Biochemist: The target is a secreted protein/lipoprotein from Streptomyces: MATAEVLAAYRQYLAEVTKAYARASTEGTDIEKYSSGAALATVQSETKAMNKAGQVTTGKPGSTPEVTAISLDRTVPKATITDCMDVSRWTLVDGATRKEVGLPTERLTRYVDVISVEKWRKQWIVIEEKPQERTC

The starting binder is a nanobody: QVQLVESGGGLVQAGGSLRLSCAASGSTDNIRIMGWYRQAPGKQREVVATSTSDGSTNYADSVKGRFTISRDNDKNTVDLQMNNLKPEDTADYYCRALGVLSPMLKYEYWGQGTQVTVSS

Predicted complex (target, then binder):
């Protein structure tokens, strides 16, 4: 079923993002299998910056995704995922000492995110994330 | 770091108009959403209008047709034109900005607020 395939691909994308951030590198991950466009570019840029700073993440994001739109009758099928993200347990640490790096008080730890996905060949991939004003 | 400064609040008669302005300064490159919120005495803060950097806007039902949000991405300002004001629009109005760097790093910034009082 297309919605189940979309959600499965999104969960794999989050898993690969988590791996990439935990090592401050996309090398050795499948992130490019599950993302492209702005979503991939952001992960590549941020992991490069984290690597330069000697910082990695620990923990993982909480995720409650739902497919809220799907259009299969296009040359490139598209879908929209709405997710209640909780990043309160996804934190930054020094790569060598593993001590927590303080994050600004302005950081949002719980937010609604809208994710754009497209089906390229036989694989659903994440193209873009857009945070929303709605709370969850 | 981002600082938000509101202006344009005041006292106005019912049916009148006010224009609020909010200017963002500092590290503004990653601001994706700017908007106006309000809090009336004894009530929770509520969204009034928002503007996304791609030009999308959203309005609370109670202000549709009366309020217009406009945003200047080059100057990092967001204005709220409030027409046909009613006593129930009386509140402290706050500017909010949402910055997005990555899936892990999203930030919100608030201004200090500006008071709008609509007399009958």
């Amino acid at each position: 079923m297309a919605t189940a395939e979309v959600l499965a691909a999104y969960r794999q994308y989050l898993a690969e993002v988590t791996k990439a951030y935990a090592r401050a590198s996309t090398e050795g991950t499948d992130i490019e299998k599950y993302s492209s466009g702005a979503a991939l570019a952001t992960v590549q840029s941020e992991t490069k910056a984290m690597n330069k700073a000697g910082q990695v993440t620990t923990g993982k994001p909480g995720s409650t995704p739902e497919v809220t739109a799907i259009s299969l009758d296009r040359t490139v099928p598209k879908a929209t995922i709405t997710d209640c993200m909780d990043v309160s347990r996804w934190t930054l640490v020094d790569g060598a000492t593993r001590k927590e790096v303080g994050l600004p008080t302005e950081r949002l730890t719980r937010y609604v995110d809208v994710i754009s996905v497209e089906k390229w060949r036989k694989q659903w991939i994440v193209i873009e994330e857009k945070p929303q004003e709605r709370t969850c | 770091q981002v600082q938000l400064v509101e202006s344009g609040g005041g006292l106005v008669q019912a049916g009148g108009s006010l224009r609020l302005s909010c200017a963002a300064s500092g590290s503004t490159d990653n601001i994706r959403i700017m908007g106006w919120y309000r809090q009336a005495p004894g009530k929770q803060r509520e969204v009034v209008a928002t503007s996304t950097s791609d030009g999308s806007t959203n309005y609370a039902d109670s202000v549709k047709g009366r309020f217009t949000i406009s945003r200047d991405n080059d100057k990092n300002t967001v204005d709220l034109q409030m027409n046909n004001l009613k006593p129930e629009d009386t509140a402290d109005y706050y500017c909010r900005a949402l910055g997005v760097l990555s899936p892990m790093l999203k930030y919100e910034y608030w201004g200090q607020g500006t008071q709008v009082t609509v007399s009958s």

Where do they meet?

Structural biologist: With each chain numbered sequentially, not by an antibody scheme, the binder's CDR3 lies across target helix residues Y21 and E46, strand residues including W90 and Y111, and the loop from P104 to L108. CDR1 and CDR2 reach target K130 and E133. All structures and outcomes here are computed predictions, untested by experiment.

Biochemist: Is E108→D, in CDR3, deleterious to binding?

Structural biologist: Yes, it is predicted to be deleterious. Aspartate keeps the backbone hydrogen bond to target E106 and adds contact with target L108, but binder M104 stops packing against target R107. The shorter side chain may shift the loop unfavorably.

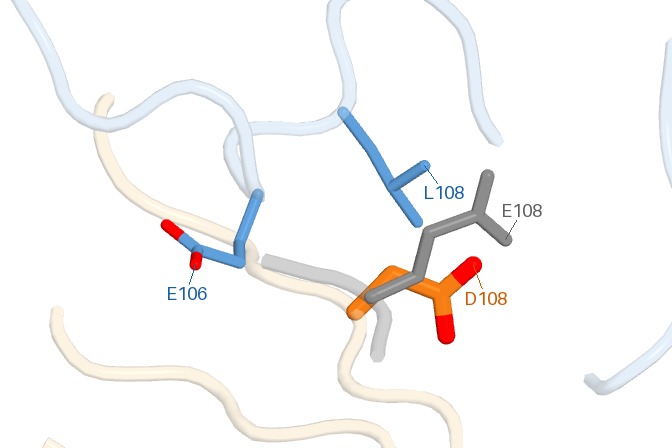
Binder E108→D, with the old side chain gray, the new one orange, and target E106 and L108 blue. Only one of the repeated predictions is pictured each time, with dashes for its possible hydrogen bonds; the text follows the consensus of the predictions, so the two can differ.

Biochemist: M104→P with K106→R, both in CDR3: good idea or bad?

Structural biologist: Bad; predicted binding drops sharply. In the baseline, M104 nestles among target Y21, T57, W90, T91 and L92, with a backbone hydrogen bond to R107. Binder K106 hydrogen-bonds to target L108 and Y111 and forms a salt bridge with E129. The candidate cannot be placed reliably. Proline restricts the backbone and arginine is bulkier than lysine, so either could be responsible.

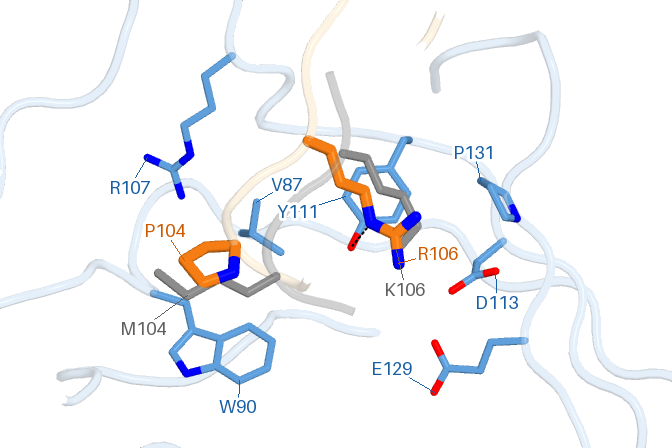
Binder M104→P and K106→R, with target residues including W90, R107, Y111 and E129.

Biochemist: Does T50→S in CDR2, with Y107→V in CDR3, leave binding intact?

Structural biologist: Yes, modelled binding is essentially untouched, and the baseline stays. Serine hydrogen-bonds to target E133 where threonine packs against it. Valine keeps tyrosine's contacts with target E106 and R107 but misses P104, which binder L105 now reaches. Binder K106 loses its salt bridge. Gains and losses may cancel.

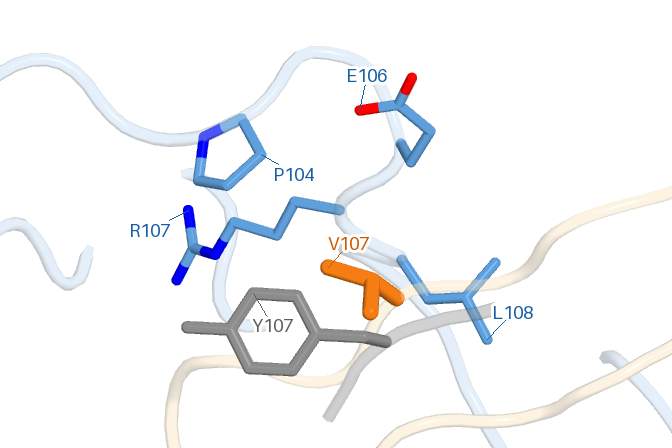
Binder Y107→V beside target P104, E106, R107 and L108.

Biochemist: Does L101→E in CDR3 harm binding?

Structural biologist: Yes, the prediction is weaker binding. Leucine grazes target T42 and E46, and glutamate only E46, plausibly bringing like charges too close. Binder M104 also loses packing against target L92 and R107.

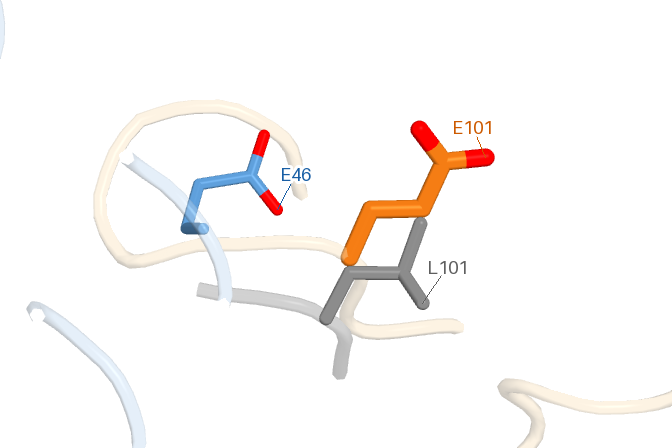
Binder L101→E near target E46.

Biochemist: Is T50→P with L101→I a good idea?

Structural biologist: No, expected affinity falls steeply. The baseline's T50 rests against target E133, while its L101 hardly engages. No trustworthy complex emerges for the candidate. Proline may disturb the binder's strand, but its effect cannot be separated from isoleucine's.

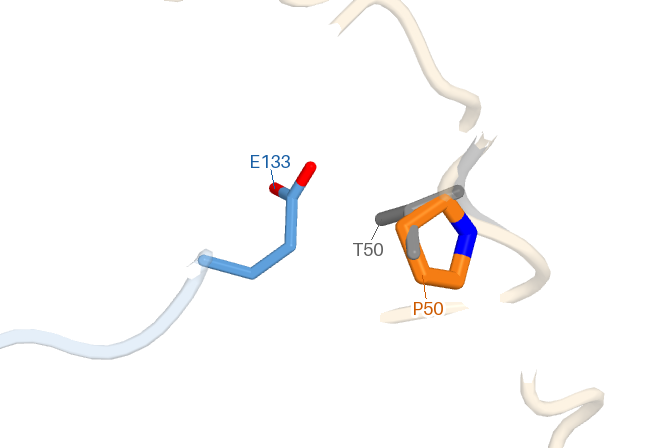
Binder T50→P near target E133.

Biochemist: Does binding survive D54→Y in CDR2 with R96→H in CDR3?

Structural biologist: No, it is predicted to be severely impaired, with no dependable binding geometry. Tyrosine removes the charge behind D54's salt bridge to target K130. Histidine is shorter and less positive than R96, which skims target L108 and E133. Either loss of charge could matter.

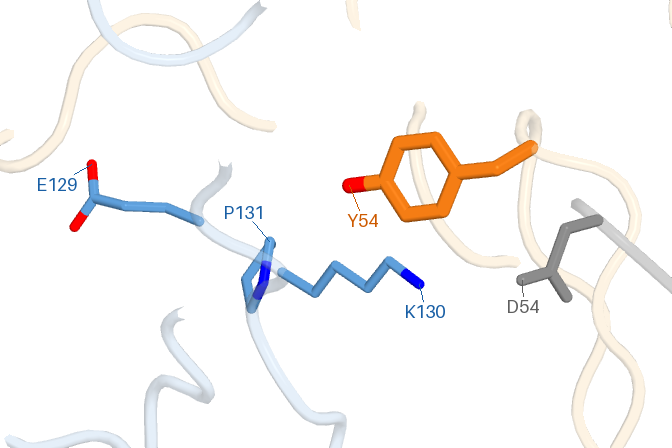
Binder D54→Y beside target E129, K130 and P131.

Biochemist: Is I33→L in CDR1 deleterious?

Structural biologist: No, it is computed to be advantageous, and it enters the baseline. Isoleucine packs against target E133, whereas leucine only brushes P131, Q132 and E133. Binder L98 gains contact with target Q132, and binder S102 a hydrogen bond to target E46, though binder P103 loses its bond to target Y111. The local contacts do not explain the gain; leucine may let neighboring loops settle differently.

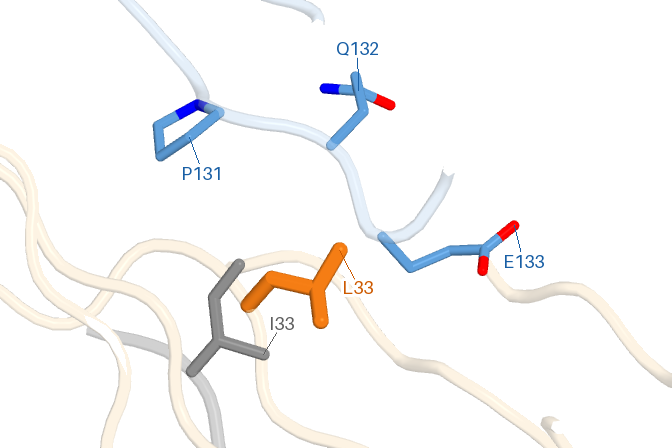
Binder I33→L beside target P131, Q132 and E133.

Biochemist: R32→Y in CDR1 with M104→I: good or bad for binding?

Structural biologist: Bad; modelled binding drops heavily, and the candidate finds no convincing placement. Tyrosine cannot keep R32's salt bridge to target E128, and branched isoleucine may fit poorly where flexible methionine lies among target Y21, T57 and W90. This pair alone cannot assign blame.

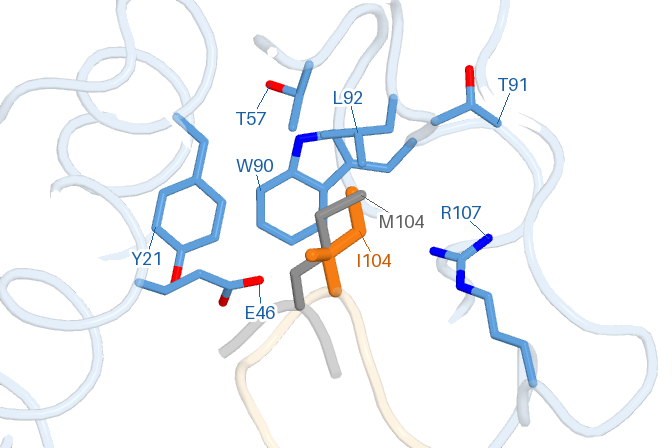
Binder M104→I amid target residues including Y21, T57, W90 and R107.

Biochemist: Does R32→Y with L101→Q leave binding intact?

Structural biologist: Yes, and predicted binding improves, so both mutations join L33 in the baseline. Tyrosine gives up the salt bridge to target E128 but still lies against K130 and P131. Glutamine hydrogen-bonds to target E46, where leucine only grazes T42; its amide can donate a bond that charged glutamate cannot. Neither mutation earns sole credit, though M104→I now looks the likelier culprit in the previous candidate.

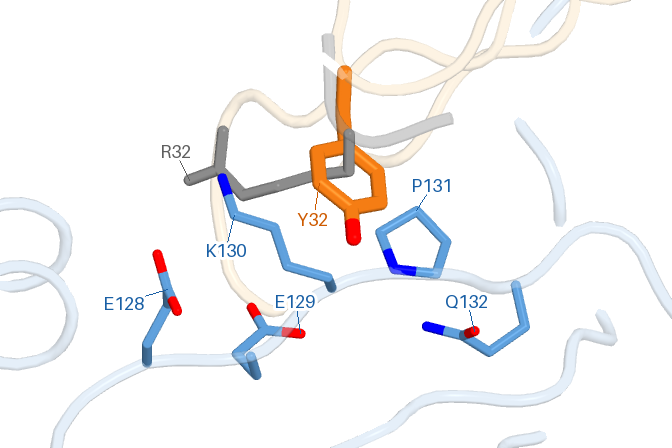
Binder R32→Y beside the target stretch from E128 to Q132.

Biochemist: Is L33→V detrimental?

Structural biologist: Yes, strongly so in the prediction. In this baseline L33 packs against target E133, while valine scarcely reaches it or P131. Binder framework residues Y37 and V47 lose their packing on E133 too, suggesting that leucine helps seat that glutamate among several binder side chains.

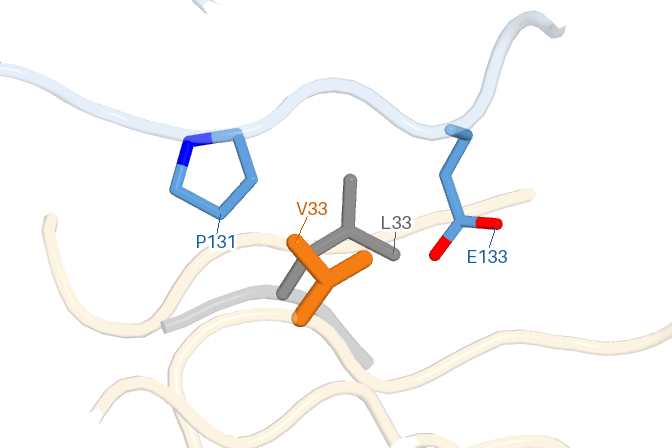
Binder L33→V near target P131 and E133.

Biochemist: And L33→S, good idea or bad?

Structural biologist: Bad; computed affinity falls a long way. Serine replaces leucine's packing with a hydrogen bond to target E133, and binder R96 gains a salt bridge there, but binder Y37 and V47 again lose contact. Polar bonds apparently cannot substitute for that packing.

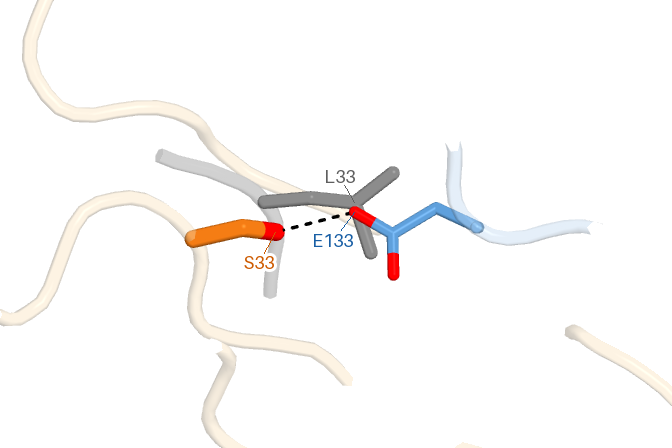
Binder L33→S near target E133.

Biochemist: Does Y107→V by itself preserve binding?

Structural biologist: No, it greatly impairs predicted binding. Valine again keeps target E106 and R107 but loses P104, a proline well suited to an aromatic partner. Binder Q101 also loses its bond to target E46, and binder Y37 its packing on target E133. The earlier neutral result includes T50→S and a different baseline, so context seems to matter.

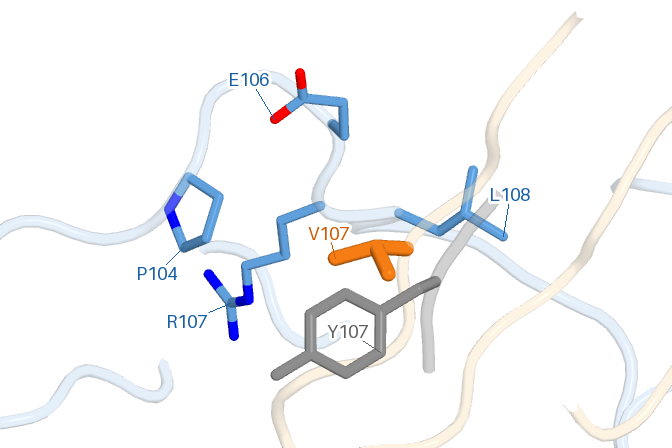
Binder Y107→V against the target loop residues P104, E106, R107 and L108.

Biochemist: Is M104→H deleterious?

Structural biologist: Yes, the expected loss is large, and no credible bound arrangement appears. Methionine contacts target Y21, T57, W90, T91, L92 and R107. A rigid, polar ring probably suits that largely nonpolar niche less well than a flexible chain.

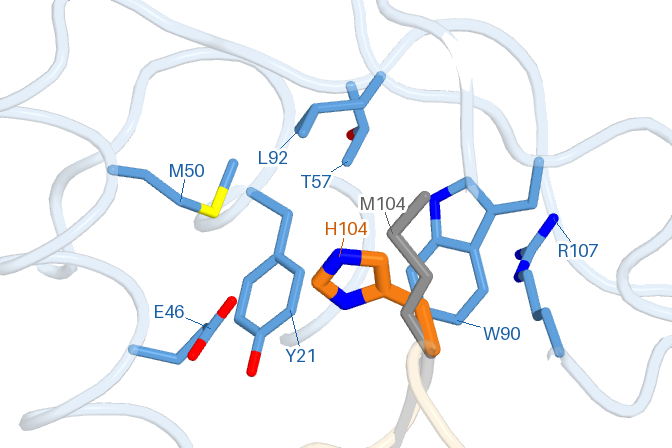
Binder M104→H amid target residues including Y21, T57, W90 and L92.

Biochemist: P103→Y in CDR3: good idea or bad?

Structural biologist: Neither, really. Modelled binding holds steady, and proline stays. It touches target V17 and V43, whereas tyrosine reaches Y13, L14, M85 and E129 and hydrogen-bonds to Y10. Both keep the backbone bond to target Y111. The new contacts bring no clear benefit, perhaps because accommodating the ring has a cost.

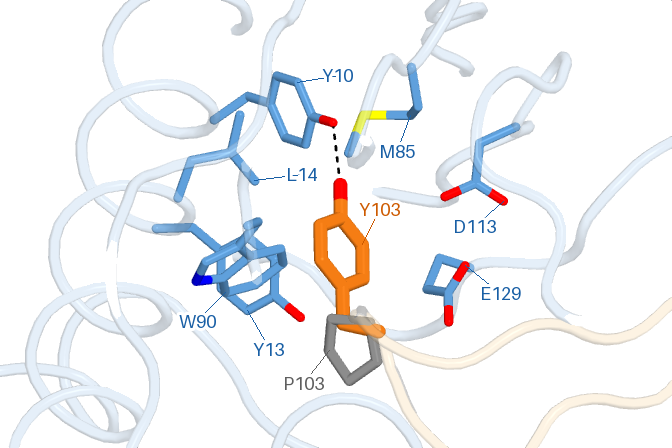
Binder P103→Y among target residues including Y10, Y13, L14 and M85.

Biochemist: Do L105→Y and E108→R, both in CDR3, leave binding intact?

Structural biologist: No, computed binding is much weaker. Tyrosine trades leucine's contact with target L103 for P104 and R107, while arginine keeps glutamate's contacts with target E106 and L108. Further away, binder V47 and T50 lose target E133, and binder P103 loses its bond to target Y111. The interface may shift, but neither mutation can be singled out.

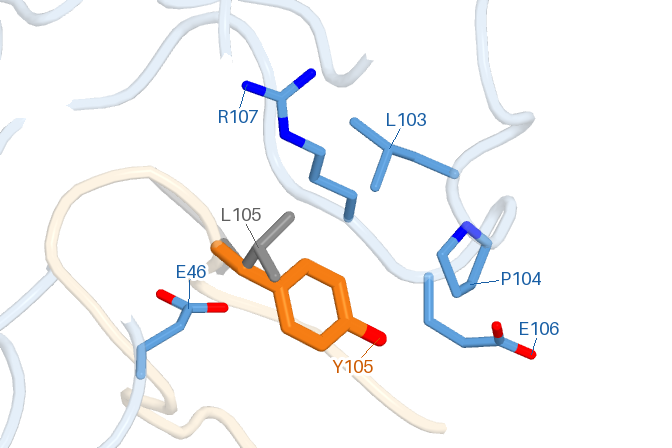
Binder L105→Y near target residues including L103, P104 and R107.

Biochemist: Does S102→R in CDR3 hurt binding?

Structural biologist: Yes, it is predicted to hurt badly, leaving the binder's position uncertain. Serine sits against target Y21 and E46. Arginine could in principle pair with that glutamate, but there is probably too little room.

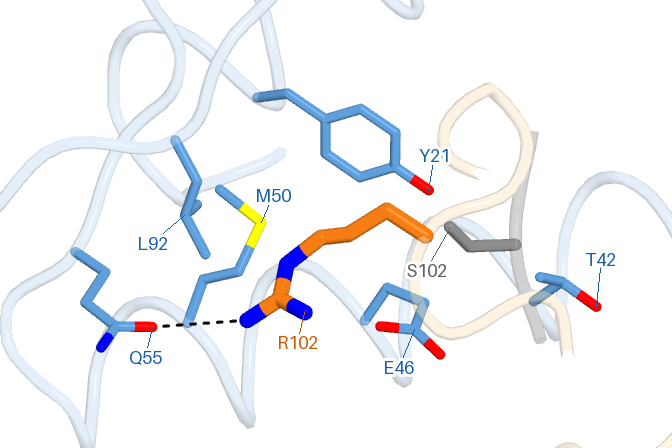
Binder S102→R near target residues including Y21, T42 and E46.

Biochemist: Is Q101→H a good move?

Structural biologist: No, expected affinity drops. Glutamine's hydrogen bond to target E46 gives way to glancing contact with T42 and E46, and binder Y37 loses its packing on target E133. Histidine can donate hydrogen bonds, but seemingly lacks the geometry here.

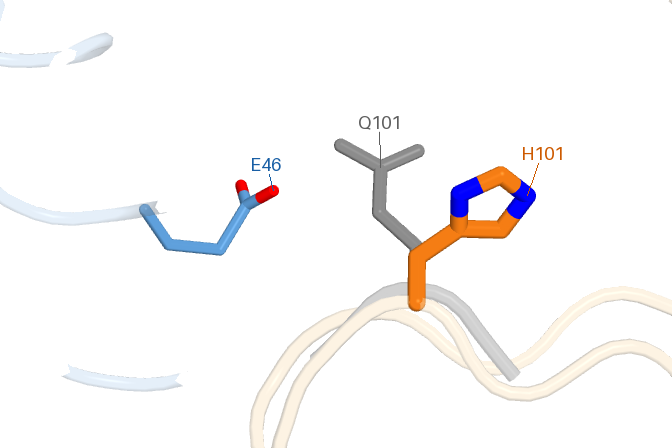
Binder Q101→H near target E46.

Biochemist: Does P103→M leave binding intact?

Structural biologist: Yes, and it improves predicted binding, so it is kept. In place of proline's contacts with target V17 and V43, methionine lies against Y13, L14, M85, W90 and E129, retaining the backbone bond to Y111. Binder M104 gives up packing on target Y21 and R107. A flexible chain may fill this mostly hydrophobic pocket more comfortably than tyrosine does.

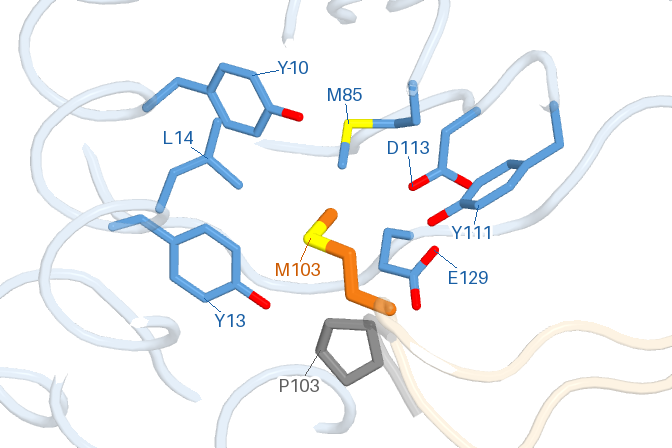
Binder P103→M among target residues including Y13, L14, M85 and Y111.

Biochemist: Which design comes out best overall?

Structural biologist: The one carrying R32→Y, I33→L, L101→Q and P103→M, predicted to bind far better than the start, with a confidently modelled interface: QVQLVESGGGLVQAGGSLRLSCAASGSTDNIYLMGWYRQAPGKQREVVATSTSDGSTNYADSVKGRFTISRDNDKNTVDLQMNNLKPEDTADYYCRALGVQSMMLKYEYWGQGTQVTVSS

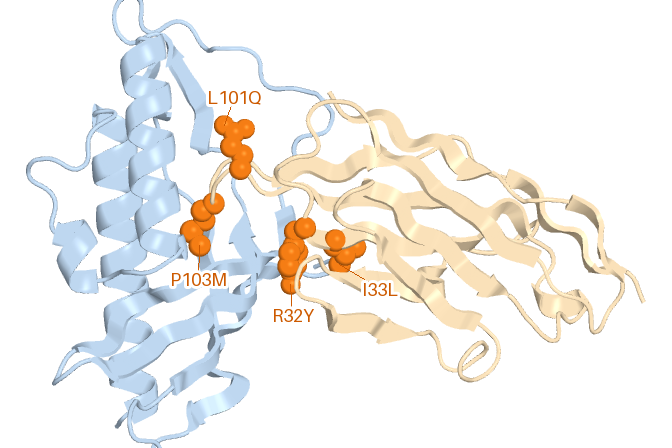
The final complex, with the target pale blue, the binder pale orange, and side chains that differ from the start as orange spheres.

Biochemist: What does this target want from a binder?

Structural biologist: The predictions favor a CDR3 with flexible hydrophobic side chains near target W90: binder M103 toward target Y13, L14 and M85, and binder M104 toward target T57 and L92. Beside target E46, they favor a neutral hydrogen-bond donor, binder Q101, and a small residue, binder S102. Binder K106 and E108 pair backbones with the target loop, with the lysine also bridging to target E129, while aromatic binder Y107 covers target P104.

Outside CDR3, they favor packing around target E133 from binder L33, Y37, V47 and T50. Binder Y32 and D54 meet target K130, though their separate contributions are unresolved.

The predictions argue against small residues at binder position 33, glutamate or histidine at 101, arginine at 102, replacing M104, shortening E108 or, in the later baseline, trimming Y107 to valine. An added hydrogen bond or salt bridge seems a poor trade when it costs the surrounding packing.